# A minibinder against a bleomycin resistance protein

The target is a bleomycin resistance protein from Bacteroidota, possibly one domain of the full protein.

Target sequence: MLTDIHPKLPMRDKAATKAYYVDQLGFSLFGSADYAGYLMVGLDQIQIHFFEYADLDPLENYGQVYIRTNAIDELYQSFLDRNIPIHPNAPLETKPWGQREFSVLDPDSNLLTFGQGS

The binder has 76 residues and three helices.

Starting design: SKRLYAILERMKAVRKEISKNGSPALFQKYRELRAEFEQAVEEAGGTKDPDVREAVIDSRYLDTLMARYEAYAAQQ

Predicted structure:
Amino acid sequence: MLTDIHPKLPMRDKAATKAYYVDQLGFSLFGSADYAGYLMVGLDQIQIHFFEYADLDPLENYGQVYIRTNAIDELYQSFLDRNIPIHPNAPLETKPWGQREFSVLDPDSNLLTFGQGS
Amino acid sequence: SKRLYAILERMKAVRKEISKNGSPALFQKYRELRAEFEQAVEEAGGTKDPDVREAVIDSRYLDTLMARYEAYAAQQ
């Protein structure tokens, strides 16, 4: 029986990734902050892990995750209120396949899409 | 870089038309605009210019979105 999945995404700079996910997006740290080249963050029931790849070219990073939420409109408004940049091509919109979603880019151009079924 | 952003805006406009009624002709027009965008990147000297890099990164989401729209249309 499979129980969970935690994506592993690249990061060029652990401090920058921590600042974005913890300080701006409101995630919490998991594990020891002293892990060299690795970072684990969580919020509610989800976790995201990062491995250091200092030579990453963001143009070649196709890291993506889809994060489901039960409060998409409130989440979007809270990102706007906190001045978190929304991906200019992915404002909040209901898609024909039934998902209401928006996206952001993290400091390494990993794409986070947040969505709620309608 | 003005040309790149002009092409990007045309790509966004085709995306909006596809959200109303996706068709093979609209998907083909998007692919033509994507090819035009890539040529404009090469003519601008590739991705060394920060403005070119920003435009390329901004355009990447559209490709993922178009793949999802095309999959949806194929199943209707």
């Amino acid at each position: 029986m499979l129980t969970d999945i935690h994506p592993k995404l690249p990061m060029r700079d652990k401090a920058a990734t921590k600042a974005y996910y913890v300080d701006q997006l409101g995630f919490s740290l998991f594990g020891s902050a002293d892990y060299a080249g690795y970072l684990m963050v969580g919020l509610d029931q989800i976790q995201i892990h990062f491995f250091e790849y200092a030579d990453l070219d963001p143009l070649e990073n196709y890291g993506q995750v889809y994060i489901r939420t039960n409060a998409i409109d409130e989440l979007y408004q809270s990102f706007l209120d906190r001045n978190i940049p929304i991906h200019p091509n992915a404002p909040l919109e209901t898609k024909p396949w039934g998902q209401r979603e928006f996206s952001v880019l993290d400091p390494d151009s990993n794409l986070l899409t947040f969505g709620q079924g309608s | 870089s003005k040309r790149l952003y002009a092409i990007l805006e045309r790509m966004k406009a085709v995306r909006k038309e596809i959200s109303k009624n996706g068709s093979p002709a609209l998907f083909q027009k998007y692919r033509e605009l994507r090819a035009e965008f890539e040529q404009a990147v090469e003519e601008a000297g590739g991705t060394k210019d920060p403005d070119v890099r920003e435009a390329v990164i901004d355009s990447r989401y559209l490709d993922t979105l178009m793949a999802r729209y095309e999959a949806y249309a194929a199943q209707q």

The target's site runs from L59 and its neighbours, across the loop carrying H87, P88 and N89, to P96 and W97. The binder initially lays helix 3 along this surface, while helix 1 reaches target N89 and E93. All structures and binding effects described here are computed, and however plausible, they remain predictions.

## The central loop and its flanks

Trial 1 introduces D58H and S59E into binder helix 3, and the pair is predicted to improve binding. H58 keeps the aspartate's backbone hydrogen bond to target N89 and adds packing against target H87 and P88, surfaces that plausibly suit a flat ring. Position 59 only grazes N89 before and after. Although binder K12 and R15 lose their bonds to target N89 and E93, both mutations carry forward.

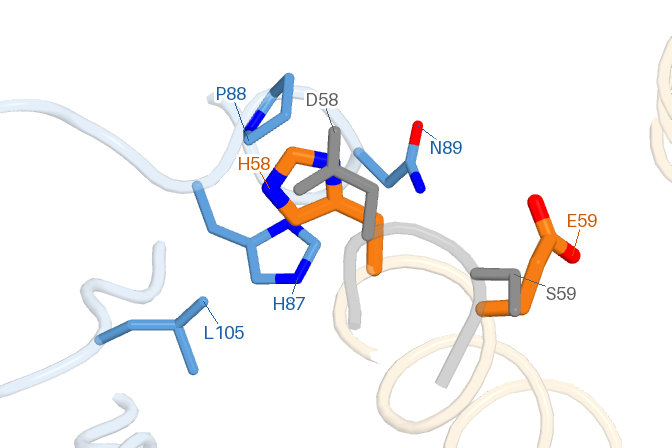
D58H and S59E near target H87, P88 and N89, with old side chains gray, new ones orange and target residues blue. Here and below, any dashes link polar atoms that lie close in one sampled model; only those that persist from model to model count as bonds in the text.

Trial 2 makes Y61F and R68I in helix 3, and the modelled interaction gets much weaker. In the best design so far, Y61 rests on target H87, N89, A90 and L111, and R68 on target W97. The variant lacks a hydroxyl and a long cation, and cannot be placed reliably, so the responsibility of each is unclear.

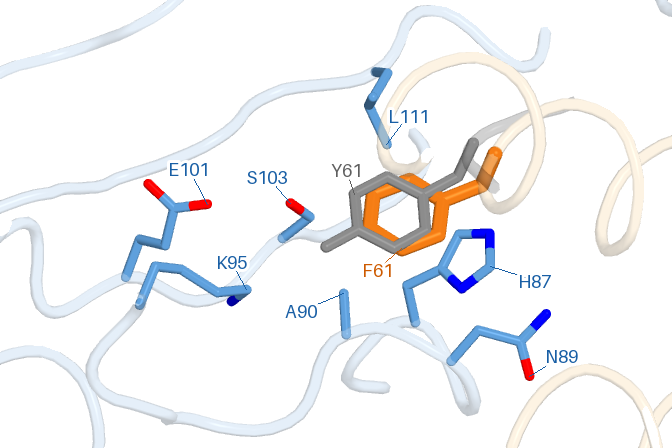
Y61F with target H87, N89, A90 and L111.

In trial 3, R53V and R68V, also in helix 3, are predicted to impair binding. The valines still touch target L59 and W97, respectively, and new contacts appear elsewhere, including a salt bridge from binder R15 to target E93. The contacts do not explain the decline, though short side chains may cover these surfaces less well.

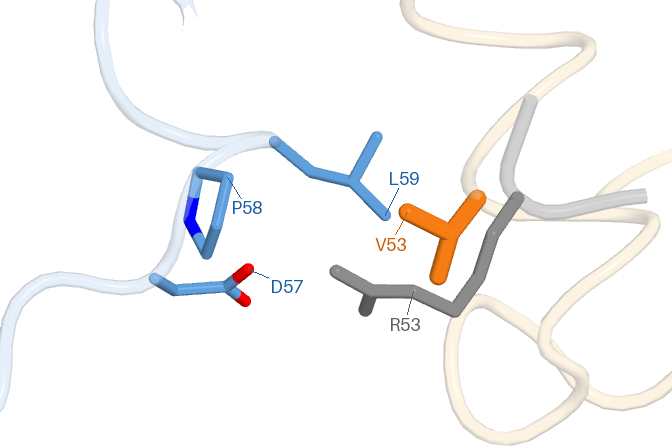
R53V beside target D57, P58 and L59.

Trial 4 combines S1L, K12R and E38D, with a weaker modelled interaction as the result. In helix 1, R12 gains a hydrogen bond to target N89, where the lysine had no stable contact. The other two positions, at the N-terminus and in helix 2, stay off the target. An added bond evidently does not guarantee a predicted gain.

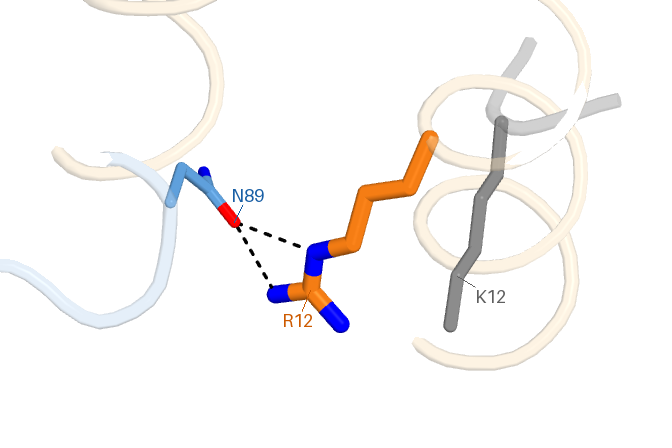
K12R near target N89.

R60S and R68Y, the helix 3 mutations of trial 5, are predicted to be very damaging. Binder R60 normally hydrogen-bonds to the backbone of target P58 and N61 and lies against target L59 and Y62. Serine is probably too short for this role, but R68 on target W97 is replaced too, and the variant has no dependable bound arrangement to inspect.

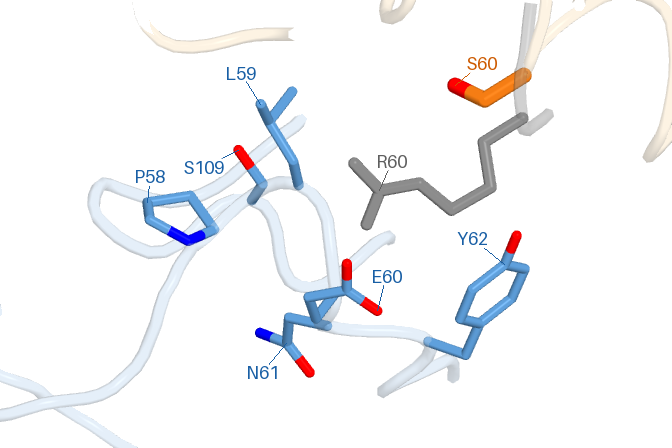
R60S near target P58, L59, N61 and Y62, with the variant laid onto the earlier design's pose.

## Helix 3 along N89, P96 and W97

Trial 6 brings L62V and Y72H to helix 3, and the modelled interaction gets stronger. V62 lies against target N89 as the leucine did, and H72 takes over the tyrosine's place on target P96 and W97. Smaller side chains may fit more comfortably, although the unchanged partners offer no clear explanation. Both mutations enter the best design so far.

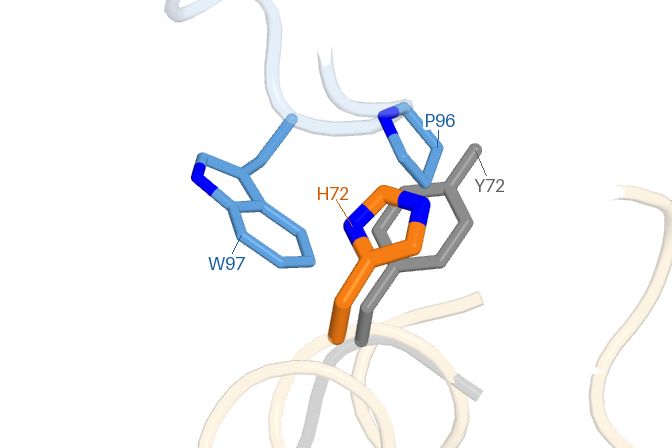
Y72H against target P96 and W97.

Trial 7 applies K12R, T64D and H72Y, which together are predicted to improve binding. R12 makes no lasting contact, D64 gives up the threonine's hydrogen bond and packing with target Q64, and Y72 keeps the ring contact with target P96 and W97.

The gains appear elsewhere: binder R15 bonds to the backbone of target N89, and binder R68 forms a salt bridge with target E101, while binder Y61 leaves target L111. The benefit may therefore be indirect. All three mutations are kept, including the K12R that accompanied a decline in trial 4.

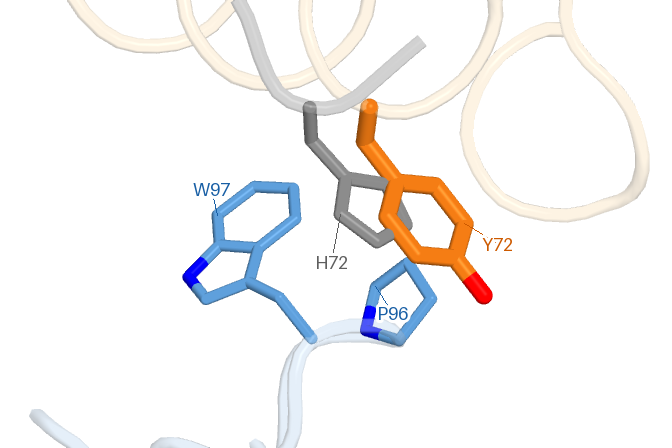
H72Y against target P96 and W97.

## Helices 1 and 3 around the N89 loop

Trial 8, with K2E, S19D and V62L, is predicted to impair binding. In helix 1, position 2 stays off the target and D19 newly brushes target P96. L62 still touches target N89, but binder R15 and E59 lose the hydrogen bonds they now make to that residue, while R12 gains one. The bulkier leucine may disturb this polar network.

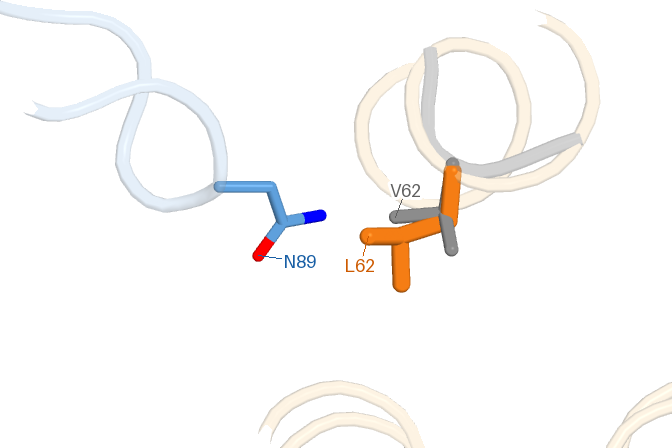
V62L beside target N89.

With Y5F and S19D in trial 9, both in helix 1, the modelled interaction gets weaker. Neither ring at position 5 engages the target, and D19 again just skims target P96. A carboxylate might be unwelcome near that nonpolar ring or the acidic target E93, but Y5F prevents a clean attribution.

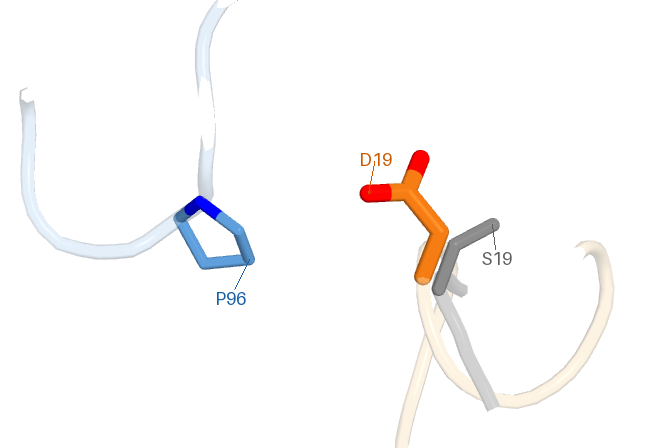
S19D near target P96.

Trial 10 places E59A, V62L and M66V in helix 3, a set predicted to impair binding severely. A59 cannot make the glutamate's hydrogen bond to target N89, L62 remains against N89, and position 66 stays out of contact. Binder R12 gains a bond to N89, but R15 loses its own, and binder R60 releases the backbone of target P58. The two valine-related swaps could also alter the helix itself.

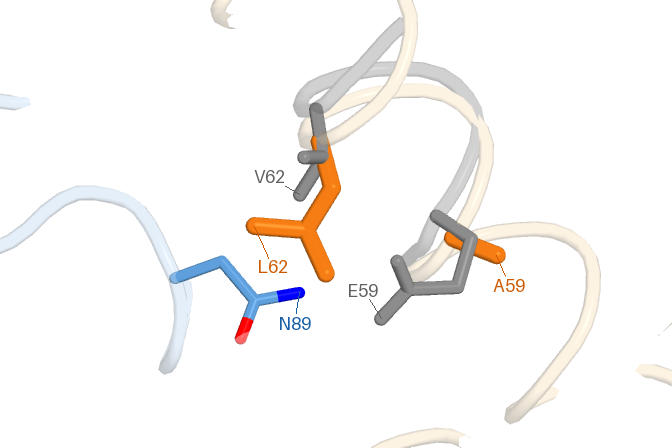
V62L and E59A beside target N89.

Trial 11 pairs I7V with V62L, and the modelled interaction becomes far weaker. Position 7, in helix 1, has no target partner either way. L62 touches target N89, and although binder Y61 regains target L111, binder R15 and E59 lose their bonds to N89. The R15 bond disappears in all three trials containing V62L, which suggests that leucine crowds this junction, though it is never tested alone.

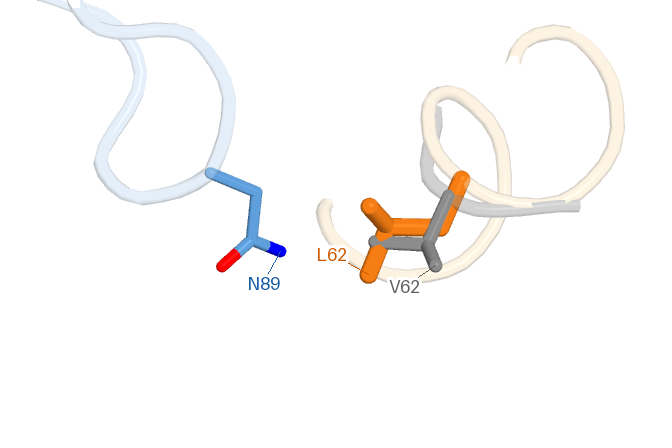
V62L next to target N89.

## Side chains across the binding face

In trial 12, E59P and R68F are predicted to be highly damaging. They replace the helix 3 side chains that hydrogen-bond to target N89 and that join target W97 and E101, and no reliable complex emerges. Proline tends to disrupt a helix and phenylalanine cannot form a salt bridge, so either could contribute.

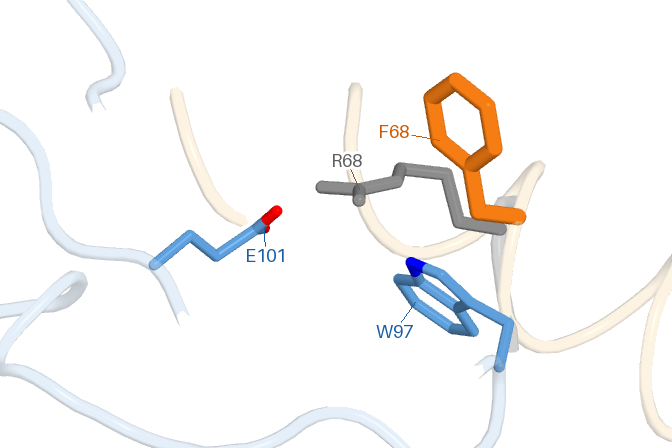
R68F with target W97 and E101.

Trial 13 makes R15L and Y72A, and the modelled interaction weakens sharply. Leucine cannot reproduce the R15 bond from helix 1 to the backbone of target N89, and alanine leaves target P96 and W97 without the Y72 ring. Binder H58 and E59 also lose their bonds to N89. Binder R12 takes up contacts with target N89 and E93, apparently without compensating.

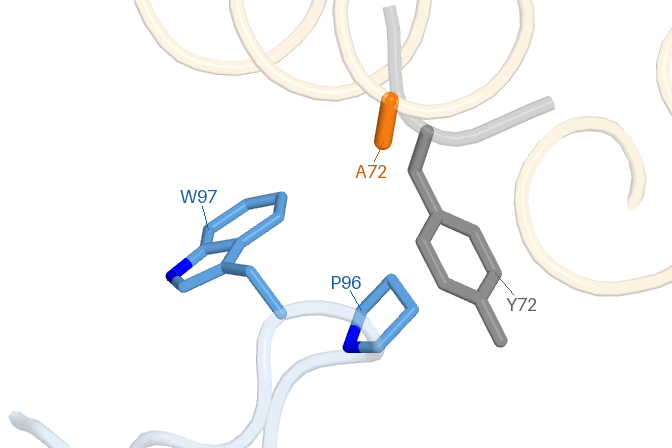
Y72A near target P96 and W97.

Trial 14 changes helix 3 through E54K, H58Q and R60K, and is predicted to impair binding greatly. Position 54 remains out of contact. Q58 still lies on target H87 and P88, but its backbone hydrogen bond shifts from N89 to H87, and K60 keeps all the arginine's partners. Binder R15 loses its bond to target N89, while Y61 regains target L111. These modest shifts do not readily explain so large a drop.

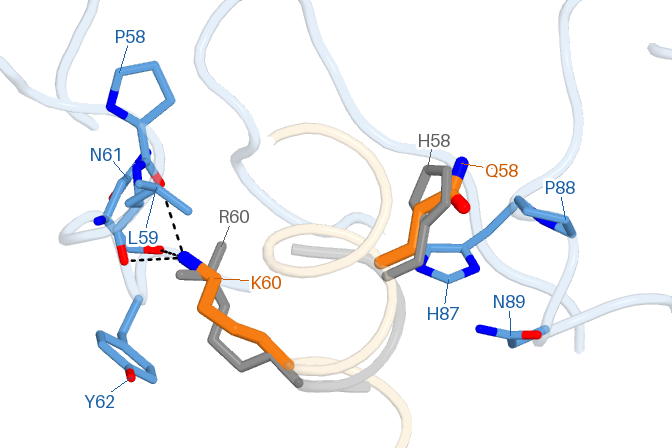
R60K and H58Q with target P58, L59, N61, Y62, H87, P88 and N89.

R15L, H58Q and Y72F in trial 15 also give a much weaker modelled interaction. L15 loses the hydrogen bond to target N89. Q58 retains target P88 and N89 but leaves H87, while F72 stays on target P96 and W97. Binder E59 and R60 each lose a bond as R12 and S19 each gain one. The pattern suggests that R15 and H58 are hard to replace, without separating their roles.

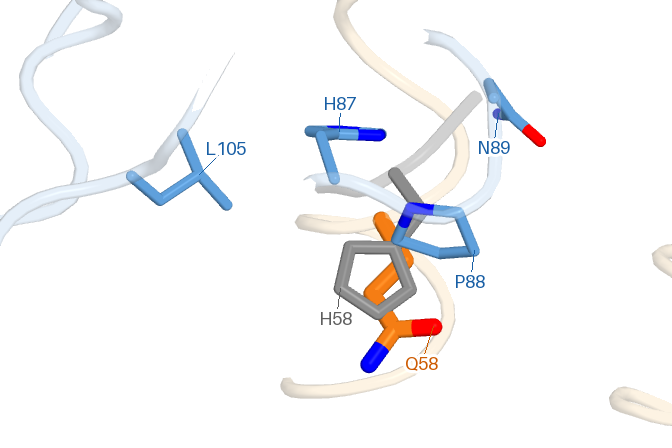
H58Q beside target H87, P88 and N89.

Trial 16 introduces G22P and E59A, which are predicted to be advantageous. P22 sits in a binder loop away from the target and may stiffen it. A59 gives up the hydrogen bond to target N89, so that bond appears dispensable, and E59A need not have caused the decline in trial 10. Binder S19 now bonds to target E93, and binder I57 adds packing on target P58 and L105, while binder L65 leaves target W97. Both mutations carry forward.

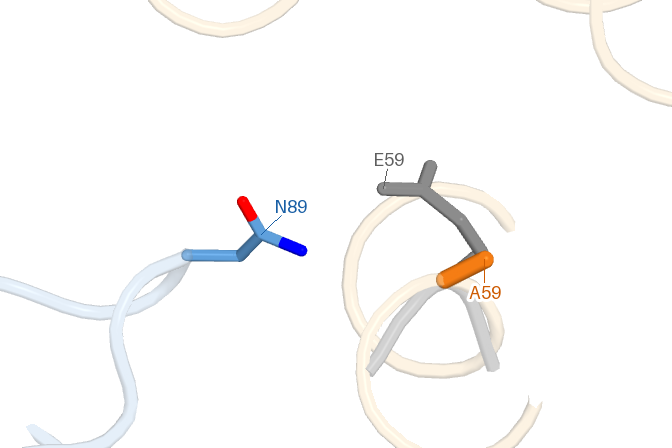
E59A beside target N89.

Trial 17 makes I57M and Y69N in helix 3, and the prediction is a major impairment of binding. I57 had nestled among target P58, L59, L105 and S109, and Y69 had covered target P96 and W97. Flexible methionine and small, polar asparagine may fit these largely nonpolar patches poorly, but the variant's placement is too uncertain to tell.

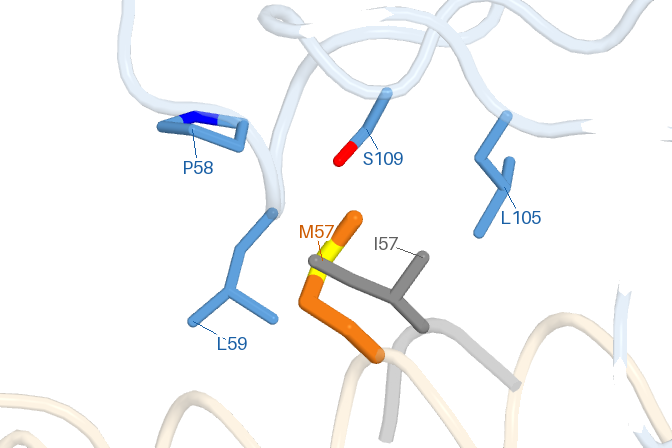
I57M among target P58, L59, L105 and S109, with the variant laid onto the earlier design's pose.

## The interface as a whole

The best design overall comes from trial 16. It differs from the start by K12R, G22P, D58H, S59A, L62V and T64D, has a confidently modelled interface, and is predicted to bind much better.

Final design: SKRLYAILERMRAVRKEISKNPSPALFQKYRELRAEFEQAVEEAGGTKDPDVREAVIHARYVDDLMARYEAYAAQQ

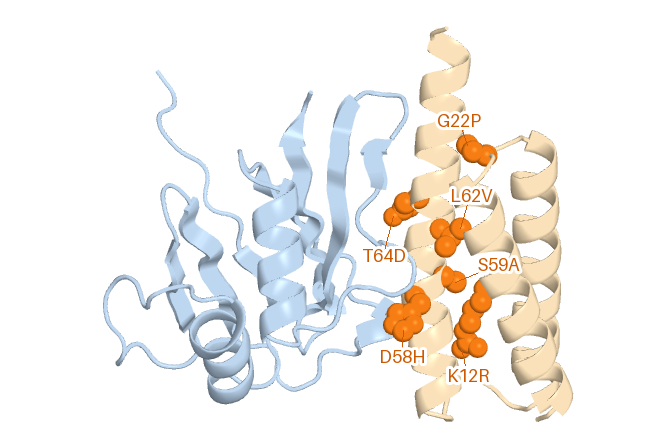
The final complex, with the target pale blue, the binder pale orange and side chains that differ from the start as orange spheres.

Because mutations always come in groups, preferences at single positions are inferences. Around target L59, the predictions favor nonpolar packing from binder V56 and I57, with R53 pairing with target D57 and R60 reaching the target backbone. At the N89 loop, they favor binder H58 and Y61 for ring packing, a compact V62, and R15 to engage N89 and E93. At target P96 and W97, they favor rings at binder positions 69 and 72, with R68 lying on W97 and pairing with target E101.

The predictions argue against replacing binder R15, R60 or R68, returning to leucine at 62, removing the rings at 69 or 72, or placing aspartate at 19 or proline within helix 3. They favor keeping all three patches engaged over adding any single hydrogen bond.